# Side-chain edits to a minibinder against L-fuculose-phosphate aldolase

The starting design was a 94-residue helical minibinder, modelled with its third helix lying against the target, L-fuculose-phosphate aldolase from Alphaproteobacteria.

Target sequence: MSTYDDAHIRTEIVEICKKMADQGLVAGTEGNVSARADGGTVLMTPSGYNKGDITADMLLRLTPDGNVVEGDLAPTSEKWMHLEFYKQRPKSNGVAHGHPVYCTAFAAAHRDLPHNILPELVAVIGQIATVPYGRPSSAKLAEALAPYVLRHNVFLLENHGATAVGANVRDAFHRLQVAEAYAKTVWAAEALGGVKPMTMAQVADLPLPSFE

Starting binder sequence: SNGGPISPEDQAEAAKLKAEFEELRDKLDATIIEKYKGATDEIYAKLRDILARSESVLKQLVAISEKYGDPPELDDVLWETLVLIARTKYQLAR

Predicted structure:
Amino acid sequence: MSTYDDAHIRTEIVEICKKMADQGLVAGTEGNVSARADGGTVLMTPSGYNKGDITADMLLRLTPDGNVVEGDLAPTSEKWMHLEFYKQRPKSNGVAHGHPVYCTAFAAAHRDLPHNILPELVAVIGQIATVPYGRPSSAKLAEALAPYVLRHNVFLLENHGATAVGANVRDAFHRLQVAEAYAKTVWAAEALGGVKPMTMAQVADLPLPSFE
Amino acid sequence: SNGGPISPEDQAEAAKLKAEFEELRDKLDATIIEKYKGATDEIYAKLRDILARSESVLKQLVAISEKYGDPPELDDVLWETLVLIARTKYQLAR
Repeated sequence: MSTYDDAHIRTEIVEICKKMADQGLVAGTEGNVSARADGGTVLMTPSGYNKGDITADMLLRLTPDGNVVEGDLAPTSEKWMHLEFYKQRPKSNGVAHGHPVYCTAFAAAHRDLPHNILPELVAVIGQIATVPYGRPSSAKLAEALAPYVLRHNVFLLENHGATAVGANVRDAFHRLQVAEAYAKTVWAAEALGGVKPMTMAQVADLPLPSFE
Repeated sequence: SNGGPISPEDQAEAAKLKAEFEELRDKLDATIIEKYKGATDEIYAKLRDILARSESVLKQLVAISEKYGDPPELDDVLWETLVLIARTKYQLAR
């Protein structure tokens, strides 16, 4: 018995796309969003549209193998990245990718974000991965991500942007928002002499998110 | 500790704890596969054992870490053990 309400999922993707555009997590035609749907399929944004302009009927339905089975537009060129998450994480039903400025700055600088600075990061996301460069719009991006998928919820993509995975699209979007705020905080703290980590005992006392 | 290097004795103990973490991680993965085929009282007993042992590994790793002033070379195994505990708790709650 399916637990996926197609109309609700489509509405949620459209809402999150609009929020991403409104909040500057994407620009131009950047970014892509997907959700797990009925029959092991995935609903996914099309290539070449501003996320603020996406409507429910513009979404594509894909099989796990990457075949389009519903919809008339071209799916996002980054479909293989999205499908890799659903392949490895059966309890995760949402993926959100954008180019948030502060996260992308760390990705472009090849600088890791430490996991042990803010309790909210630990509890909502865990450790943010810095993923080696994989050519955007290719299967190479999915290949570069694959070793990291099971142990992280947000992924800085070197020289590219950031991706979040969650229980649903809204959860993935919230994780992307938290990651961006965190990256900005870490960046801002450099002007104050840099961050000071919590002790391991303090980190161990915090709740952790799901990685399922 | 004043943040000096981890002694050879404590390095060996940390390595032993990391090996036990890896065993527990593998055992959890296998137990989740069994649970997919049917959740039984025996499976939940295995999960409780994994949780208890994982918490003991974490406690001992934290003790070493505190002794040496939170040395960064333990950060990875400490974090991975925390993730193992979270994964096991998730399975027990379902």

Along helix 3, the binder's W79 sat among target residues H115, V122, G126, Q127 and L208. The binder's L78 and L82 leaned on the target helix carrying M200 and A204, while its V83, A86 and Y90 met a target loop at F211, L208 and E212, respectively. Two binder arginines lay near positive charges on the target, R25 beside R151 and R94 beside K91.

All structures and binding effects described here were computed, so experiments might show something different. Each trial was made from, and compared with, the best design up to that point, called the template.

## Trial 1: W79->M

The helix 3 edit W79->M gave higher predicted affinity. Methionine kept the tryptophan's contacts with target H115, V122, G126 and Q127 but no longer reached L208, and the binder's L82 picked up target V203. A slimmer, flexible side chain may have let the helix settle more comfortably than the rigid indole did. M79 was carried forward.

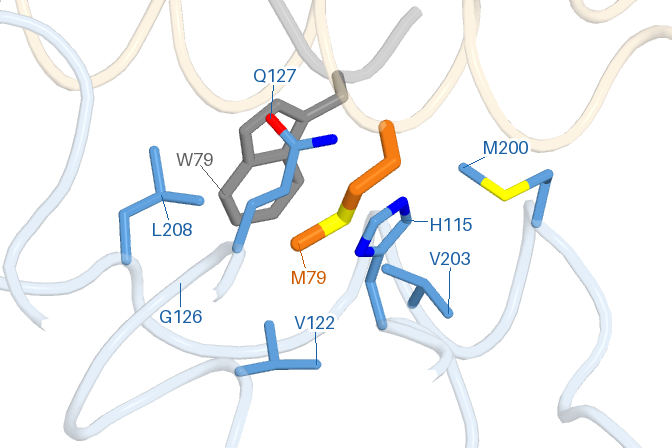
W79->M beside target H115, V122, G126, Q127 and L208, with the old side chain in gray, the new one in orange and target residues in blue. Only one of the repeated predictions is pictured each time, with dashes for its possible hydrogen bonds; the description keeps to bonds found in a majority of the models.

## Trial 2: E80->S

Predicted affinity rose with E80->S, one position along helix 3. The glutamate had only grazed target Q127, whereas serine formed a hydrogen bond to it. A short, neutral hydroxyl probably suited this spot because it costs less to pull out of water than a carboxylate. S80 joined the template.

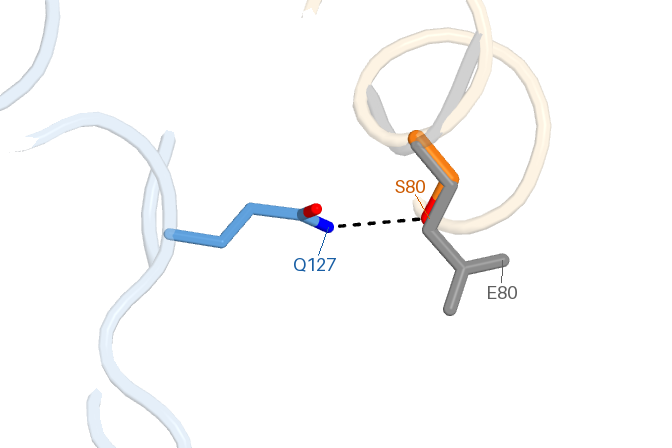
E80->S next to target Q127.

## Trial 3: Y90->W

Near the end of helix 3, Y90->W left predicted affinity about the same. Tyrosine had rested against target E212, and tryptophan touched both E212 and the target's K91. Extra contact with a flexible, charged side chain may simply have been worth little. The template kept Y90.

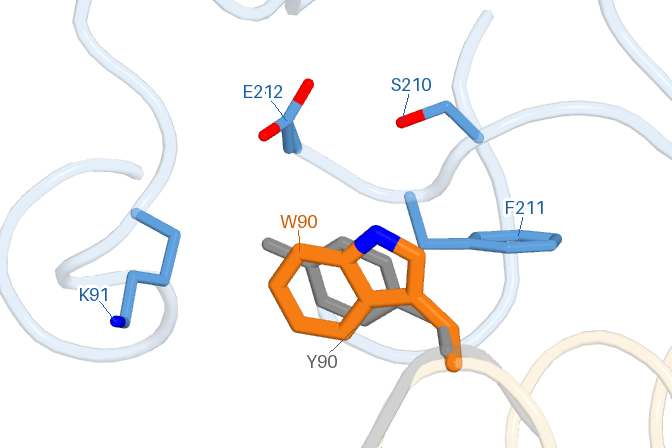
Y90->W with target K91, S210, F211 and E212.

## Trial 4: L78->Y/R87->S

Two edits on helix 3, L78->Y/R87->S, made predicted affinity far lower. In the template, L78 lay against target M200, and R87 hydrogen-bonded to the backbone of target L150 while touching L150, R151 and F211. The variant could not be placed reliably on the target, so its contacts are unknown.

Serine is too short to match arginine's reach, and tyrosine could have crowded M200, but this trial could not separate the two effects. Neither edit was kept.

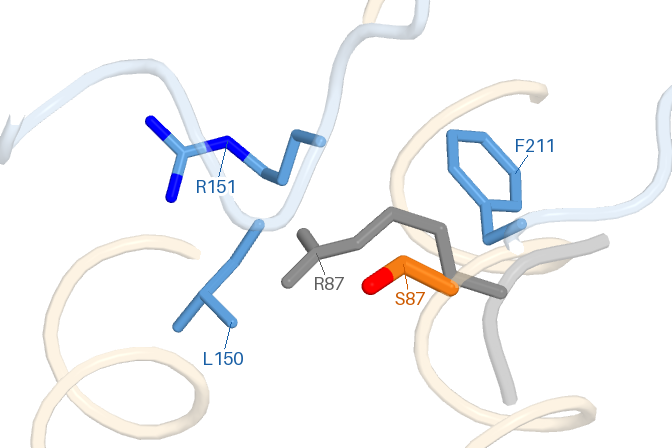
R87->S with target L150, R151 and F211.

## Trial 5: L58->F/Y90->W

Combining edits on helices 2 and 3, L58->F/Y90->W produced higher predicted affinity. L58 had made no consistent contact with the target, but phenylalanine reached its M200 and A204, both good partners for a nonpolar ring. W90 spread across target K91, S210, F211 and E212, where tyrosine had met only E212.

Since Y90->W alone had changed little, the gain probably came from F58 or from the two acting together. Both entered the template.

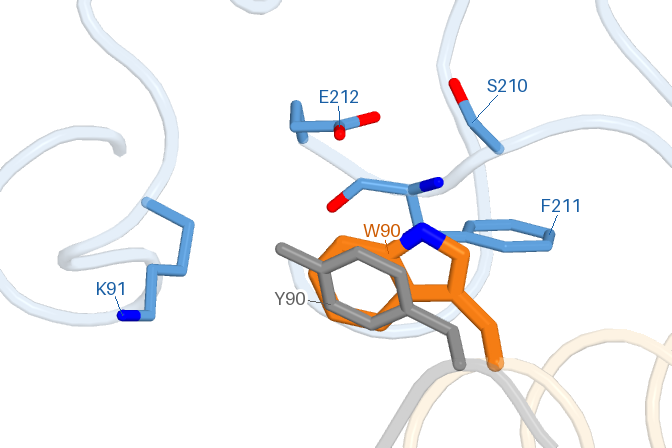
Y90->W, one edit of the pair, beside target K91, S210, F211 and E212.

## Trial 6: D29->F

Predicted affinity was far lower after D29->F on helix 1. The aspartate had formed a salt bridge with target R151, and the variant had no dependable binding geometry. The likely cost was exchanging a negative partner for that arginine for a bulky, uncharged ring. D29 stayed.

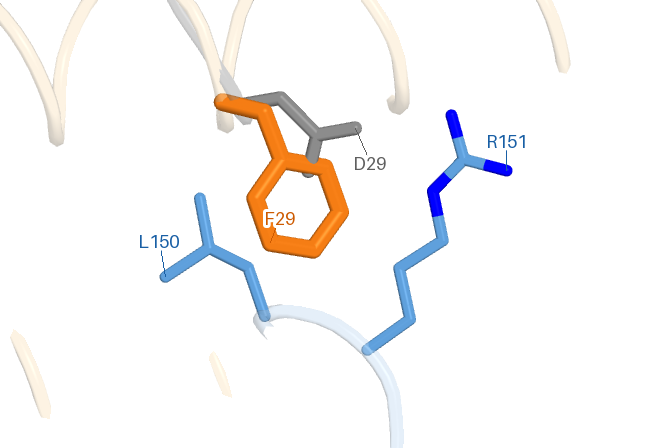
D29->F laid onto the template's pose, near target L150 and R151.

## Trial 7: M79->V

Shortening the helix 3 methionine with M79->V lowered predicted affinity sharply. In this template, M79 touched target H115, V122, Q127 and M200. Valine held on to H115 and M200 and added N116, but lost V122 and Q127.

It was probably too short to span the site, and its branching close to the backbone is also less favorable in a helix. The edit was dropped.

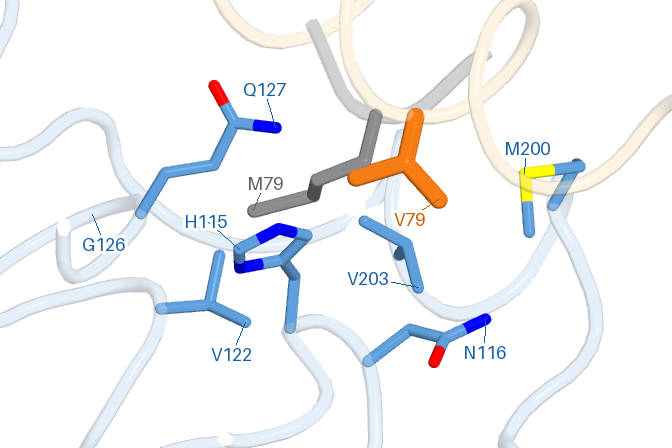
M79->V among target H115, N116, V122, Q127 and M200.

## Trial 8: R25->E

The charge reversal R25->E on helix 1 made no appreciable difference to predicted affinity. Arginine had touched target R151 despite their like charges. Glutamate kept the contact and formed a salt bridge, while the binder's F58 lost target M200.

The binder's D26 and D29 already paired with R151, so another acid may have had little to add, or the lost packing may have offset it. The template retained R25.

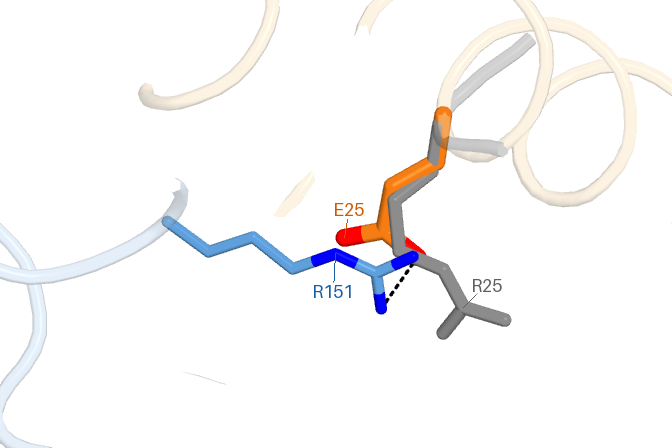
R25->E beside target R151.

## Trial 9: R87->E

On helix 3, the charge reversal R87->E gave far lower predicted affinity. R87 had sat close to the positive target R151, so on charge alone an acid might have looked attractive. However, arginine also donated a hydrogen bond to the backbone of target L150, which a carboxylate cannot do, and lay against R151 and F211.

No trustworthy pose emerged for the variant, and it was set aside. Those specific contacts apparently mattered more than the nearby repulsion.

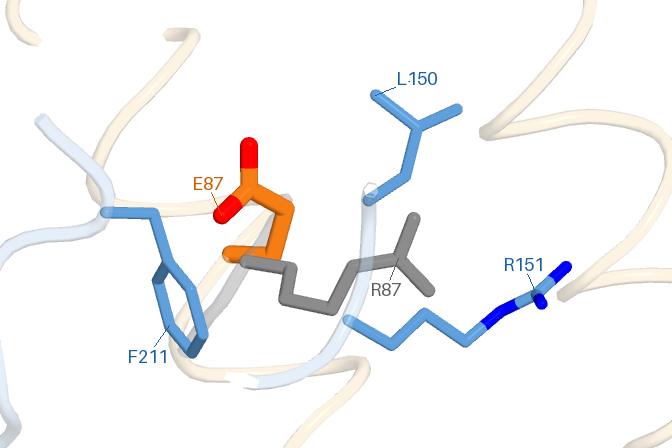
R87->E with target L150, R151 and F211.

## Trial 10: D76->N/A86->V

With D76->N/A86->V, both on helix 3, predicted affinity was lower. Asparagine brushed target H115 and Q127 just as aspartate had, and valine met target L208 as alanine had. Elsewhere, the binder's R87 gained packing against target L150 and its W90 traded target K91 for P209, while its F58 and L82 lost target A204 and V203, respectively.

The larger valine might have nudged the binder, but the contacts do not pin the loss on either edit. Both were discarded.

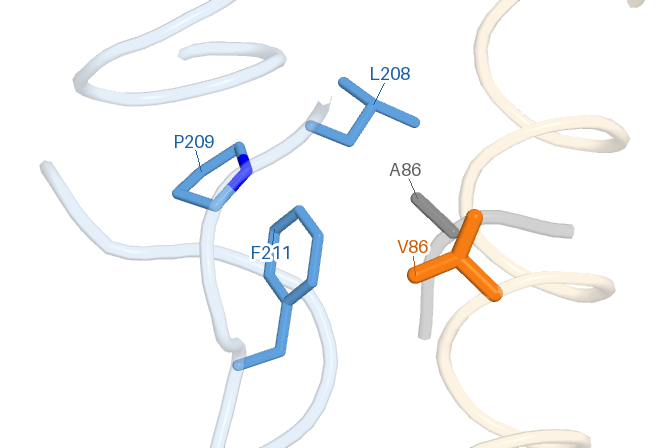
A86->V near target L208, P209 and F211.

## Trial 11: R87->D/R94->K

The pair R87->D/R94->K, on helix 3 and at the binder's C-terminus, sent predicted affinity far lower. In the template, R87 bonded to the backbone of target L150 and R94 formed a salt bridge with target E212. The variant's placement was too uncertain to read contacts from.

Lysine preserves the positive charge, whereas aspartate lacks arginine's length and hydrogen-bond donors. Given trial 9, R87->D was the likelier cause, though R94->K was not tested alone. The template was unchanged.

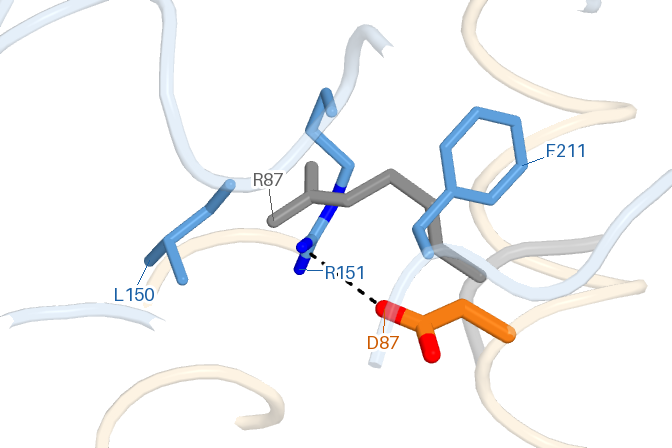
R87->D with target L150, R151 and F211.

## Trial 12: M79->H

Much lower predicted affinity followed M79->H on helix 3. Histidine kept target H115 and Q127, reached V203 and hydrogen-bonded to N116, but gave up V122 and M200. The binder's F58 also lost target A204, and its W90 lost target S210.

The new hydrogen bond seemingly could not pay for putting a rigid, polar ring where a flexible, nonpolar chain had fitted. M79 remained.

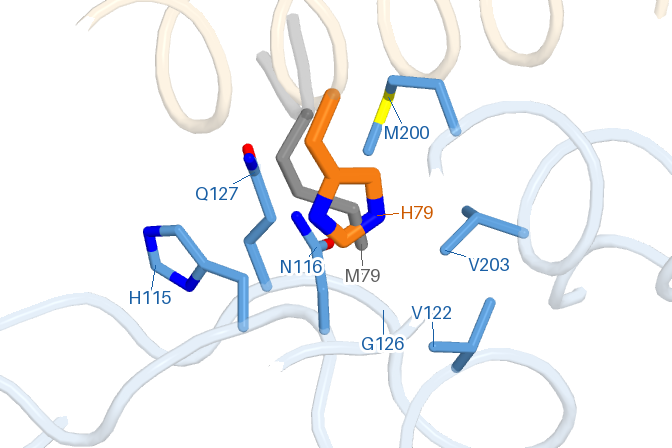
M79->H among target H115, N116, V122, Q127, M200 and V203.

## Trial 13: Y36->N/M79->Y

Y36->N/M79->Y, on helices 1 and 3, came out lower in predicted affinity. N36 preserved the old contact with target P90 and added a hydrogen bond to the backbone of target Q88. Y79 touched target H115, G126, Q127 and V203 and bonded to the Q127 backbone, but lacked methionine's contacts with V122 and M200.

Elsewhere, the binder's F58 came away from target M200 and A204, its W90 lost target K91, and its R87 gained packing on target L150. Poorer nonpolar packing around Y79 would fit the other results at that position, although neither edit was isolated. The pair was not adopted.

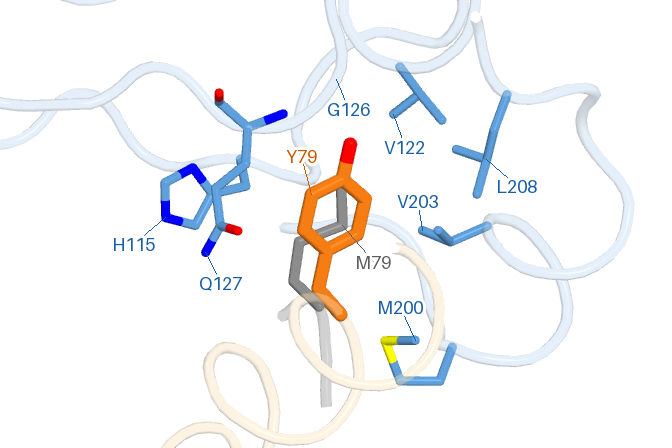
M79->Y among target H115, V122, G126, Q127, M200 and V203.

## Trial 14: S80->D

Predicted affinity fell steeply with S80->D on helix 3. Aspartate hydrogen-bonded to target Q127 just as serine had, and the only contact lost was between the binder's F58 and target M200, so the contacts hardly explain the size of the drop. Both glutamate and aspartate fared worse than serine here, which suggests that negative charge was unwelcome. S80 was retained.

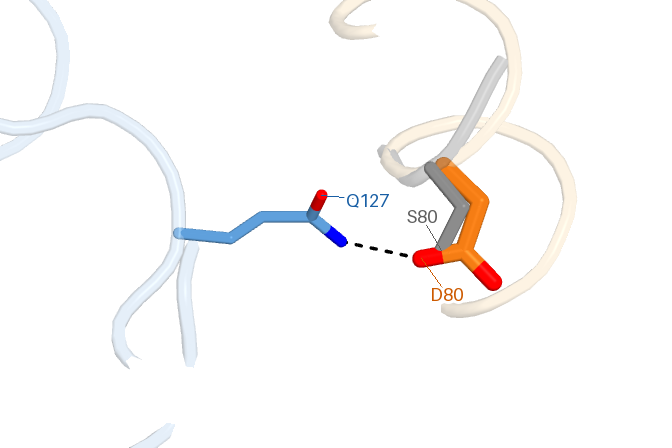
S80->D next to target Q127.

## Trial 15: D76->H/L82->K

The helix 3 edits D76->H/L82->K resulted in far lower predicted affinity. Histidine hydrogen-bonded to target H115, which aspartate had only skimmed. L82 had nestled against target V203 and A204, whereas lysine touched V203 and L208 and bonded to the backbone of target L206.

Placing a charge in this nonpolar patch plausibly cost more than the new bonds returned, but a penalty from H76 cannot be excluded. Neither edit went forward.

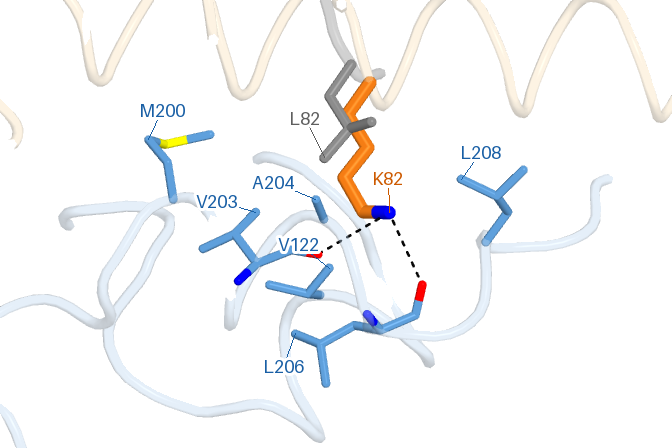
L82->K near target V203, A204, L206 and L208.

## Trial 16: D26->N/D29->W

Replacing two helix 1 acids through D26->N/D29->W left predicted affinity far lower. Each aspartate had formed a salt bridge with target R151, and neither replacement carries a charge. The modelled complex was too uncertain to interpret. The result agreed with trial 6 in suggesting that R151 needed its acidic partners, without showing how much D26 mattered by itself. Both aspartates stayed.

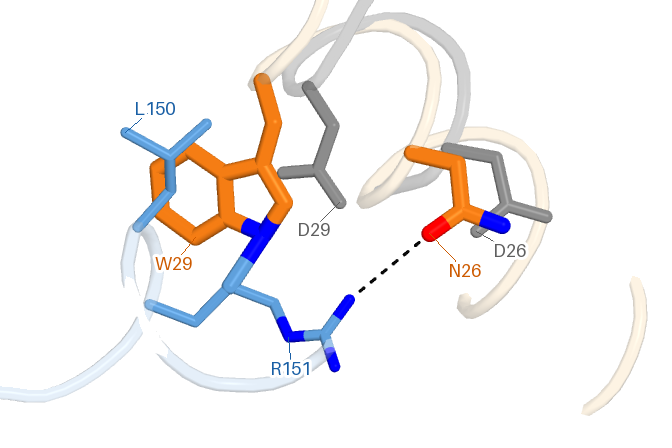
D26->N/D29->W beside target L150 and R151.

## Trial 17: Y36->N/V62->L

Predicted affinity was higher with Y36->N/V62->L, on helices 1 and 2. N36 again kept target P90 and added a hydrogen bond to the backbone of target Q88. V62 had lacked a stable contact, but the longer leucine reached target M200 and A201. The binder's loop residue D70 also met target T199, while its F58 lost M200.

The backbone bond, the added nonpolar packing or both could account for the gain. Both edits were kept.

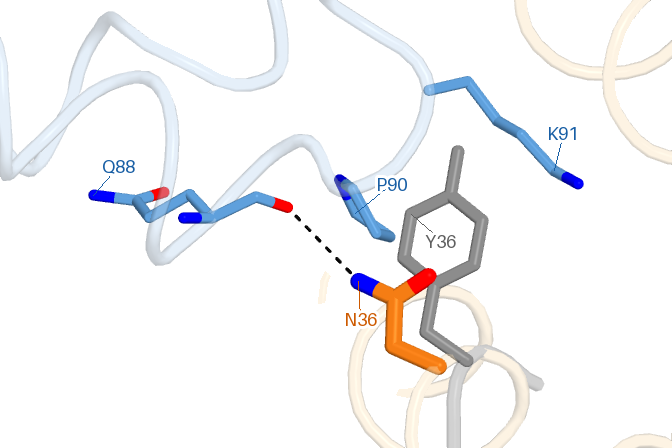
Y36->N beside target Q88, P90 and K91.

## The resulting design

The variant from trial 17 was the best overall, with far higher predicted affinity than the start and a confidently modelled interface. It carried Y36->N/L58->F/V62->L/W79->M/E80->S/Y90->W.

Final binder sequence: SNGGPISPEDQAEAAKLKAEFEELRDKLDATIIEKNKGATDEIYAKLRDILARSESVFKQLLAISEKYGDPPELDDVLMSTLVLIARTKWQLAR

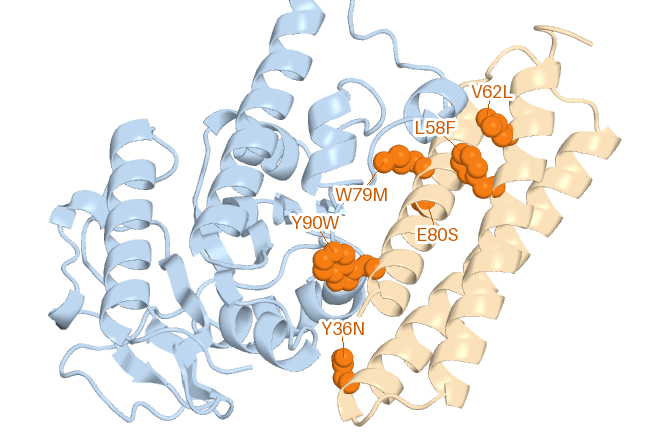
The whole final complex, with the target in pale blue, the binder in pale orange and side chains that differ from the start as orange spheres.

## What this target wants from a binder

On helix 3, the predictions favored a long, flexible, nonpolar side chain at binder position 79, against target H115, V122 and Q127, and a small, neutral hydrogen-bonding one at 80. They also favored arginine at 87, reaching the backbone of target L150. On helix 1, they favored acids facing target R151, with firmer evidence for D29 than for D26.

The target's stretch from M200 to L208 was best matched by nonpolar binder residues: F58, L62, L78, L82 and a small A86. The evidence for these came from paired edits, as did that for N36 beside target Q88. Tyrosine and tryptophan served about equally at binder position 90 when compared directly.

The predictions argued against short or ring-bearing side chains at 79, acids at 80 or 87, aromatics at 29, and probably a charge at 82. A new hydrogen bond or salt bridge was no guarantee of higher predicted affinity, particularly when nonpolar packing was lost along with it.